# Fitting a minibinder to UDP-glucose 4-epimerase

The target is a rosid UDP-glucose 4-epimerase, or possibly one domain of it, the enzyme that interconverts UDP-glucose and UDP-galactose.

Target sequence: MASPSQKILVTGGAGFIGTHTVVQLLNDGYNVTIIDNFDNSVMEAVDRVRELVGSNLSPNLEFTEGDLRNKDDLEKLFSQTTFDAVIHFAGLKAVAESVANPRRYFDNNLVGTINLYEVMSKYNCKKINFSG

Starting minibinder: EDMKRFFKEILNLLKEKAENSDNPEKLEEIFDEIQEVMEKYINGEITEDDIKIAKELYEEVKNQ

Computed backbone of the complex, before any changes:
Amino acid sequence: MASPSQKILVTGGAGFIGTHTVVQLLNDGYNVTIIDNFDNSVMEAVDRVRELVGSNLSPNLEFTEGDLRNKDDLEKLFSQTTFDAVIHFAGLKAVAESVANPRRYFDNNLVGTINLYEVMSKYNCKKINFSG
Amino acid sequence: EDMKRFFKEILNLLKEKAENSDNPEKLEEIFDEIQEVMEKYINGEITEDDIKIAKELYEEVKNQ
Repeated sequence: MASPSQKILVTGGAGFIGTHTVVQLLNDGYNVTIIDNFDNSVMEAVDRVRELVGSNLSPNLEFTEGDLRNKDDLEKLFSQTTFDAVIHFAGLKAVAESVANPRRYFDNNLVGTINLYEVMSKYNCKKINFSG
Repeated sequence: EDMKRFFKEILNLLKEKAENSDNPEKLEEIFDEIQEVMEKYINGEITEDDIKIAKELYEEVKNQ
């Protein structure tokens, strides 16, 4: 509340735990950007967060469609916005995809994390949480 | 500086090993451990024990 305009990037987080964290960040006065692949479950999660935080805080949430495996998506985002921290939910392996398609999930997560690390280094973003 | 290069190198080596591996379970375990140390490094919280762990993880990746 006292801190103006800090911006947090959240990667992944379409699951129930991810949306809870986003709600807490918004209630604490942060601006939050979610980067995720487009699908219906992500949009439902974003809509639910907007409902929970209300019309005064909903504008502080942005959604950007992007793929961490595509470094250009991250470069574009970080070139346009200074993020004070990253919460990297897409680095967790306990999501449903990791059970159904373990090899594909691992390969995608590894490439995405390499790209994220490189872009964070380039843009001097020095805070990360690999939280679940 | 040296740690920044180190993490880039270990992650890229892990990627190379994963592309050629029939059994990714061990590589996933190593990746999880690398991420834990990398989080501490990025956040400025890395200790001497963490550096030792990172060096051991590098050797584990090389042996995969």

The site is a helical face running from P102 to S121, beside a strand that includes K127 to F130. The 64-residue binder addresses it with helix 1, a loop and helix 2. Every residue numbered above 64 belongs to the target, and the rest belong to the binder.

All structures and effects on binding here are computed by a predictive model, not measured. Each design is compared with the reference, the best design so far, and substitutions are carried forward only when a design takes over that role.

## The faces of the two helices

What happens when the starting design receives K4R, L27F and Q35Y? The predicted effect is strongly negative. Originally the backbone of K4 hydrogen-bonds to Y117, L27 rests on F106 and Q35 on F130. The variant has no reliable placement, so crowding by the larger side chains is only a guess.

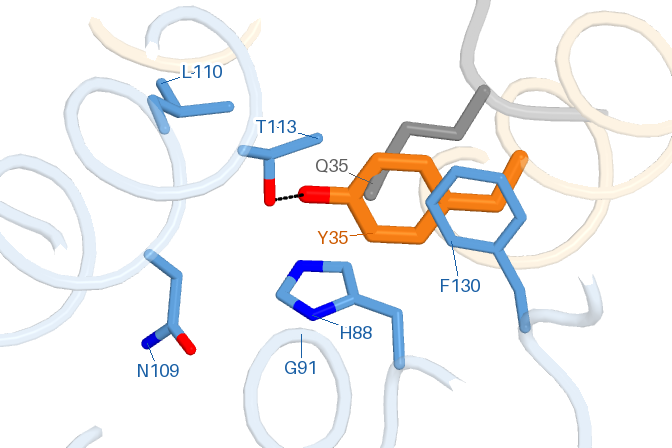
Q35Y near target N109, T113 and F130, with the old side chain gray, the new one orange and target residues blue. Only one of the repeated predictions is pictured each time, with dashes for its possible hydrogen bonds; a bond that most other predictions lack is treated as absent in the text.

How does helix 1 take L11I, K15A and E19Y? This design ranks far lower. In the reference, L11 and K15 cover I114, K15 also reaches V111, and E19 grazes R103. Alanine would remove the long stem lying over that nonpolar patch, but the model cannot dock the variant with confidence, leaving the cause open.

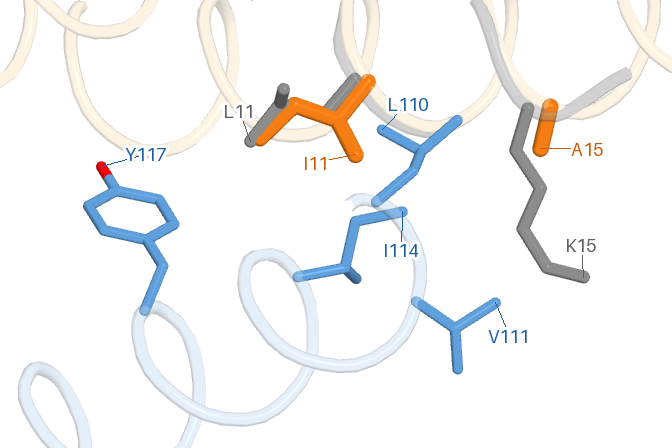
K15A and L11I, overlaid on the earlier design's pose, beside target L110, V111 and I114.

And A18S, E28N and E39Y? Together they are predicted to be harmful. All three positions keep their partners: R103 and F106 for 18, F106 for 28, and I128 and F130 for 39. However, Q35 and M38 both lose F130, perhaps because the bulky tyrosine disturbs how helix 2 lies against it.

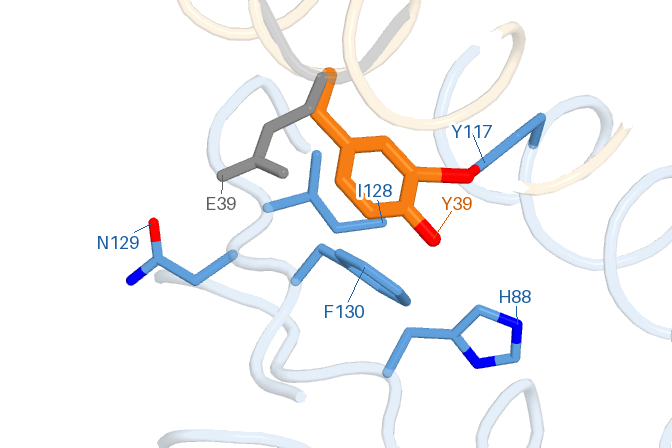
E39Y beside target I128, N129 and F130.

Where do K4H, F7L and E39Q lead? The design ranks higher and becomes the reference. K4 offered Y117 only a backbone hydrogen bond, whereas H4 both lies against it and bonds through its side chain. L7 keeps the contact F7 had with that ring, and Q39 adds a hydrogen bond to the backbone of F130. Either end of the interface could supply the gain.

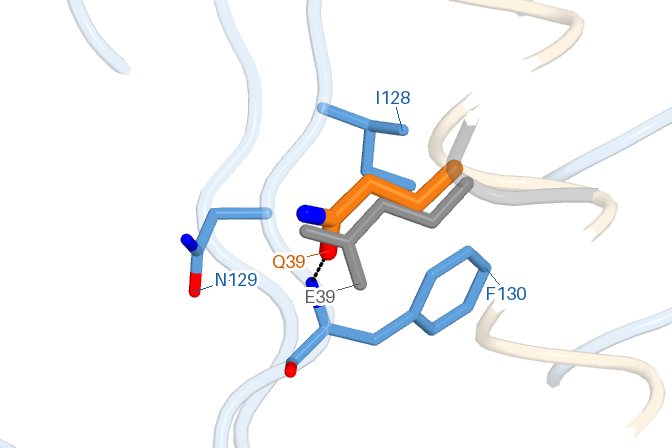
E39Q alongside target I128, N129 and F130.

## Around R103 and F106

Suppose we make H4K, A18V and E19K? The result ranks much worse. Lysine at 4 bonds to S121 instead of Y117, and L7 and K8 leave Y117 too. V18 stays on F106 but lacks alanine's backbone bond to R103, while position 19 keeps its own. K15 also loses I114. A new K8–E118 salt bridge apparently cannot make up for uncovering these surfaces.

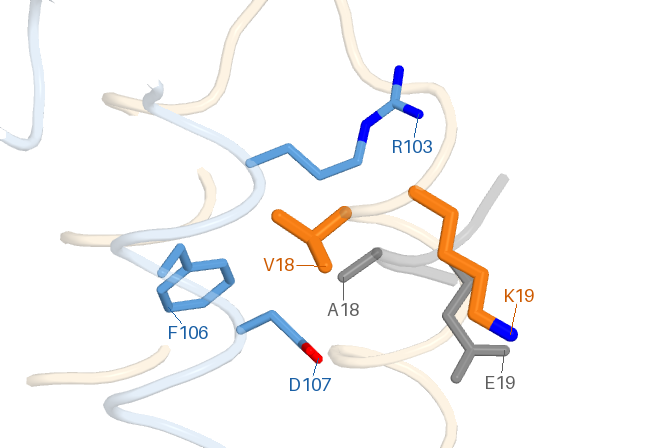
A18V and E19K near target R103, F106 and D107.

What about K15R with F31Y? The predicted effect is negative. Arginine gains a salt bridge with D107 but gives up lysine's contact with I114. Tyrosine stays on F106 and L110, reaches L92, and turns packing against N109 and T113 into hydrogen bonds. The added polar contacts may not repay the lost packing.

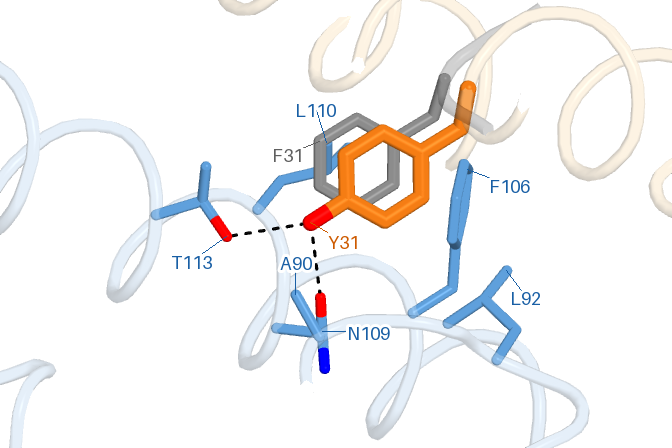
F31Y among target L92, F106, N109, L110 and T113.

What follows from L7I and F31N? The pair is predicted to be highly deleterious, and no dependable complex emerges. L7 had rested on Y117, while F31 spanned F106, N109, L110 and T113. Small, polar asparagine seems a poor substitute for that ring, though the isoleucine may also contribute.

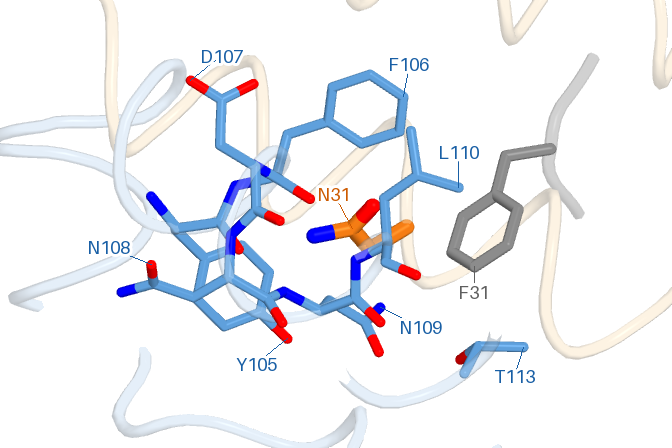
F31N, superimposed on the earlier design's pose, near target F106, N109, L110 and T113.

How do A18V, P24I and Q39E fare? They rank better, and all three enter the reference. I24 settles against P102, R103 and F106, which proline only brushed. V18 now keeps the backbone bond to R103 and extends from F106 to D107, and K15 gains a salt bridge with D107. Glutamate at 39 retains glutamine's bond to F130, so that bond does not require an amide. Fuller nonpolar packing near the loop is a plausible source of the gain.

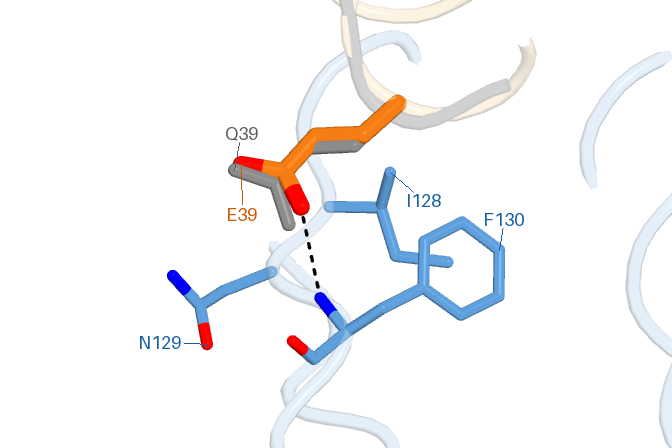
Q39E next to target I128, N129 and F130.

Do N20S and I24L make a difference? They are predicted to be roughly neutral, so the reference stands. Position 20 hardly reaches R103 either way, and leucine meets the same residues as isoleucine. L14 loses F106 and E19 its bond to R103, at little apparent cost.

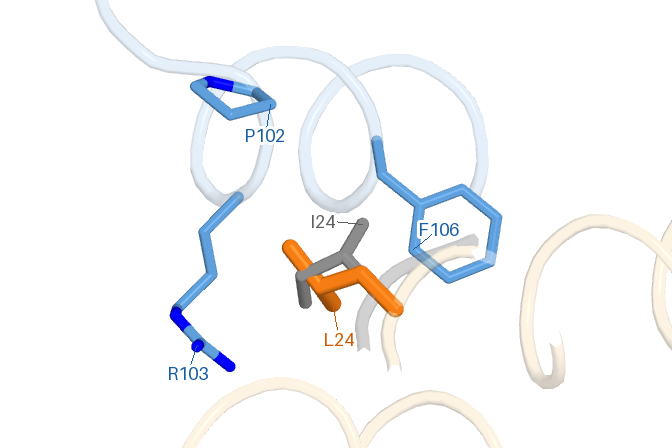
I24L beside target P102, R103 and F106.

## Y117 and the neighboring strand

What do L7W, E39I and I42M bring? The design ranks far lower. Tryptophan fails to hold leucine's place on Y117, although M42 keeps the partners of I42. I39 still touches F130, but loses I128 and has no polar group for the backbone bond. N43 also loses its bond to I128, suggesting that the grip on the strand has loosened.

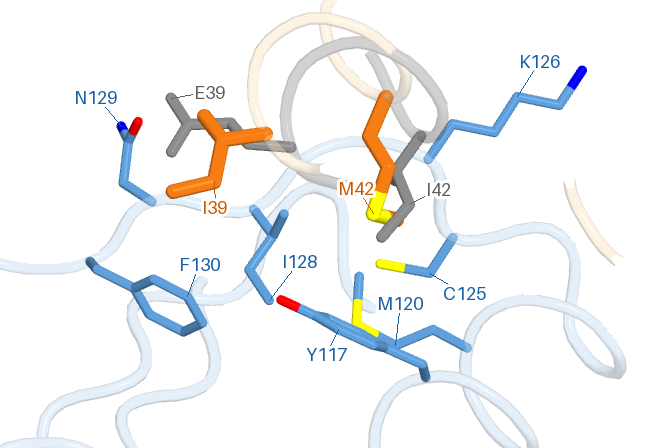
I42M and E39I near target Y117, K126, I128 and F130.

Next, what of K8R, N20L and N43Y? The predicted effect is sharply negative. In the reference, K8 lies on Y117 and pairs with E118, N20 is peripheral, and N43 bonds to the backbone of I128. Tyrosine may be too long to make that bond, but the variant's placement is too uncertain to tell.

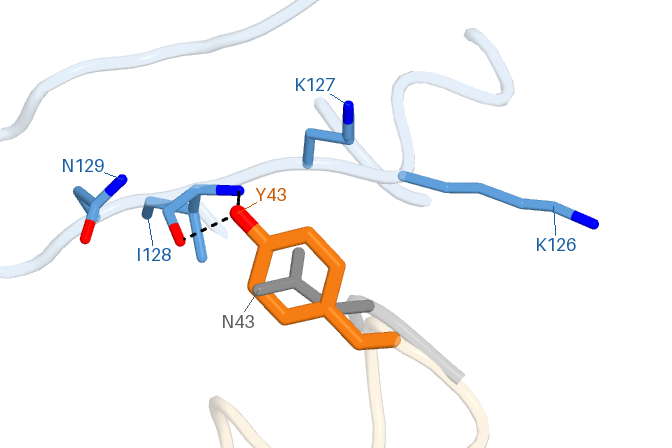
N43Y beside target K126, K127, I128 and N129.

What if the substitutions are K8G, F31L and N43D? These are predicted to be very harmful. Glycine gives up the E118 salt bridge and nearly all contact with Y117. Leucine keeps F106 and L110 but falls short of T113. D43 loses the bond to I128, perhaps because aspartate lacks asparagine's hydrogen-bond donor. Any of these losses could matter.

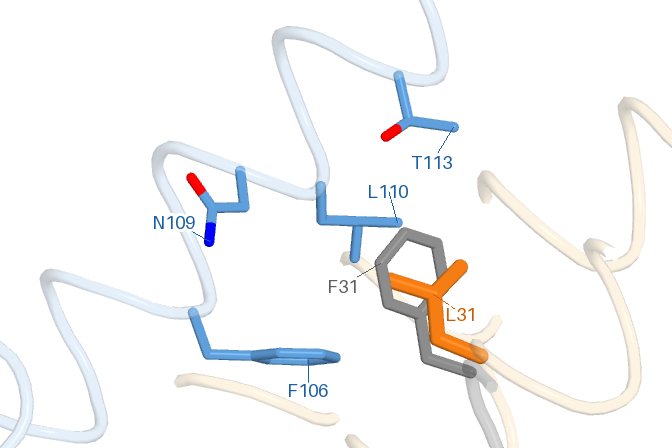
F31L facing target F106, L110 and T113.

Where do N12L and M38I leave us? They are predicted to be beneficial, and the reference adopts both. Asparagine only skimmed I114, whereas leucine rests on it, next to L11. I38 keeps methionine's contacts with Y117 and F130, and H4 adds a backbone bond to Y117, though L14 loses F106. Better burial of I114 is an appealing explanation, but neither substitution is tested alone.

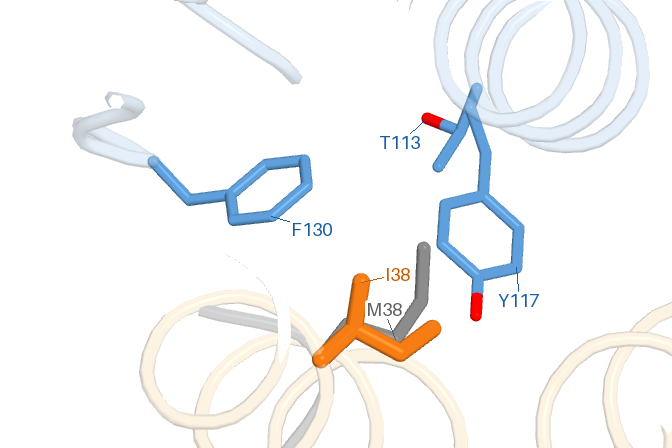
M38I near target T113, Y117 and F130.

## The charged rim and the nonpolar center

How does K15R behave alongside E28Q? The ranking is essentially unchanged, and neither is kept. Arginine preserves lysine's salt bridge with D107 and its contacts with L110 and V111, while packing more against D107. Q28 lies on F106 as E28 did, suggesting that this contact does not depend on charge.

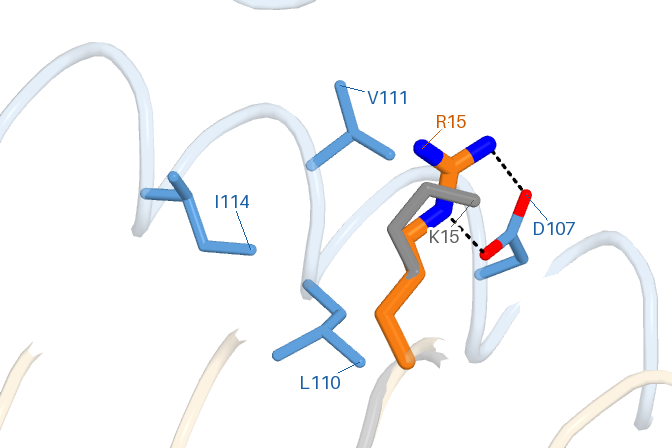
K15R beside target D107, L110 and V111.

What comes of L7T, K8R and S21D? This design ranks worse. T7 adds a hydrogen bond to Y117, but R8 leaves that ring while keeping the E118 salt bridge, and H4 loses its backbone bond. D21 bonds to R103 as serine did, yet E19 loses R103 and sits close to the like-charged D107. Both changes in the surroundings may outweigh threonine's new bond.

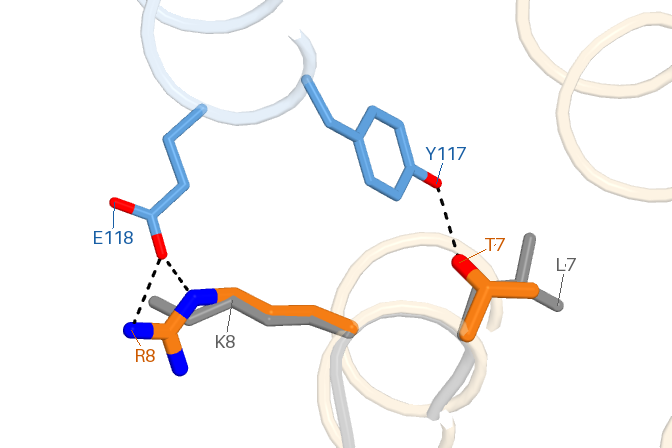
K8R and L7T beside target Y117 and E118.

And K15R, E19K and F31Y on the present reference? The combination is predicted to be about harmless, and the reference stays. R15 keeps D107, and K19 keeps the bond to R103, which uses only its backbone. Y31 retains all of phenylalanine's packing and adds a bond to T113. K15R with F31Y ranked lower earlier, so either the changed background or E19K seems to matter.

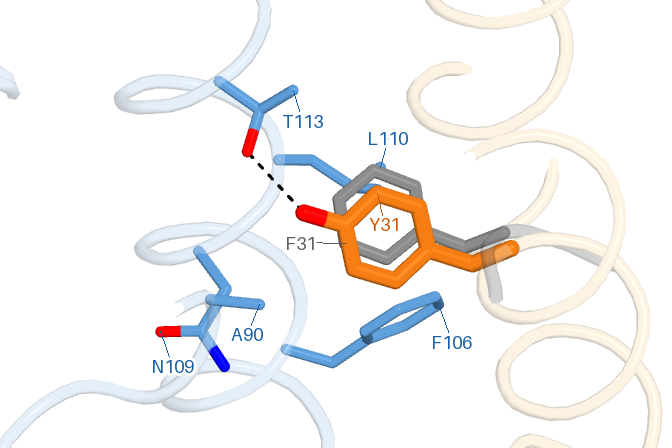
F31Y among target F106, L110 and T113.

What is the effect of F31V, Q35F and E39Y? It is predicted to be strongly negative. Valine loses T113, and F35 lies on L110 and T113 instead of F130, as if moving into the vacated space. Y39 loses N129 and the bond to the F130 backbone. Helix 1 also sheds contacts with Y117 and D107, so a ring at 35 does not appear to replace one at 31.

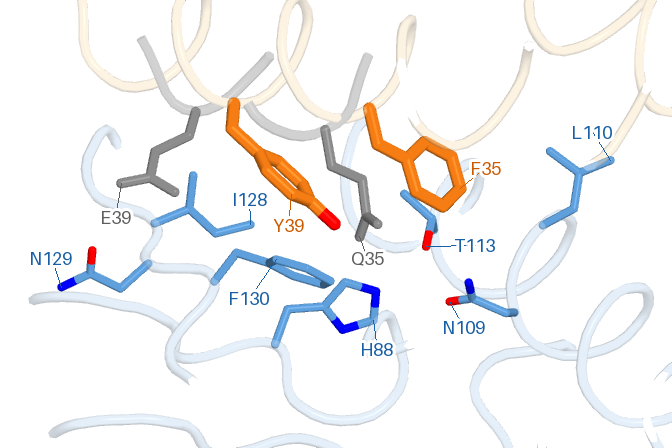
E39Y and Q35F near target L110, T113, I128 and F130.

How do K8R, I24A and N43E compare? They rank much lower. R8 keeps lysine's contacts, and E43 keeps those of asparagine, including the bond to I128. Alanine, however, loses F106 and scarcely reaches R103, while E19 and E39 lose their hydrogen bonds. The gap at 24 is the most visible defect, though not an isolated one.

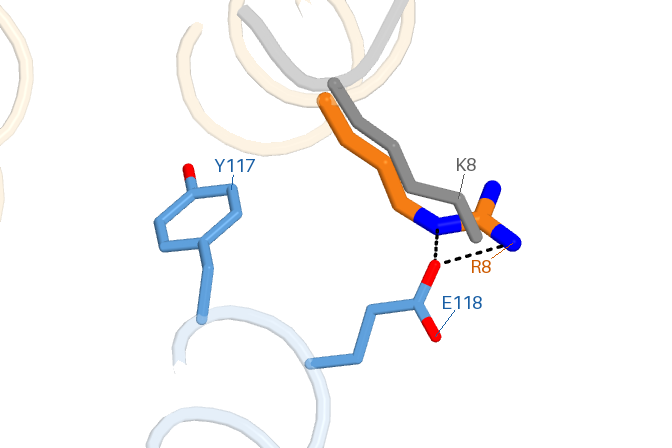
K8R beside target Y117 and E118.

## What the site asks of a binder

The best design is the reference established by N12L and M38I. It carries K4H, F7L, N12L, A18V, P24I and M38I, and ranks far above the start, with a confidently predicted interface.

Final sequence: EDMHRFLKEILLLLKEKVENSDNIEKLEEIFDEIQEVIEKYINGEITEDDIKIAKELYEEVKNQ

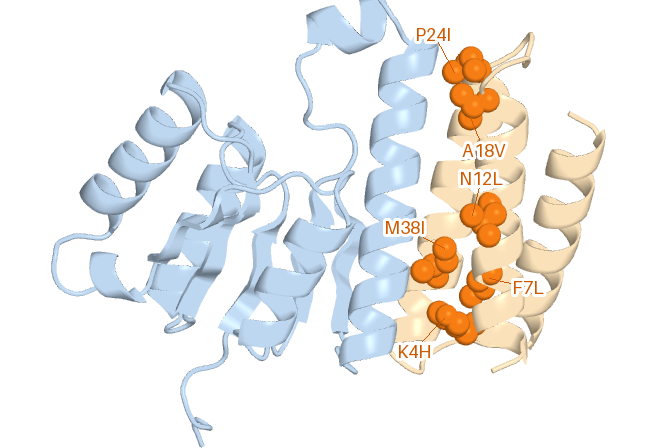
The whole final complex, with the target pale blue, the binder pale orange and side chains that differ from the start as orange spheres.

Because substitutions came in groups, these preferences are inferences. The predictions favor continuous nonpolar cover of the target's helix: an aromatic ring at binder position 31 over F106, L110 and T113, isoleucine or leucine at 24 and valine at 18 beside F106, and leucines at 11 and 12 on I114. Around Y117 they favor H4, L7 and the nonpolar I38 and I42.

At the rim, the favored residues are lysine at 8 for E118 and lysine or arginine at 15 for D107, with the binder's backbone at 18, 19 and 21 bonding to R103. Along the strand, glutamate or glutamine at 39 and asparagine at 43 reach the target's backbone, while Q35 rests on F130.

The predictions argue against shrinking positions 8, 15 or 31, or returning to a small residue at 24. They also disfavor aromatic rings at 35, 39 or 43 and tryptophan at 7. An extra hydrogen bond or salt bridge is not expected to strengthen binding reliably when it costs packing nearby.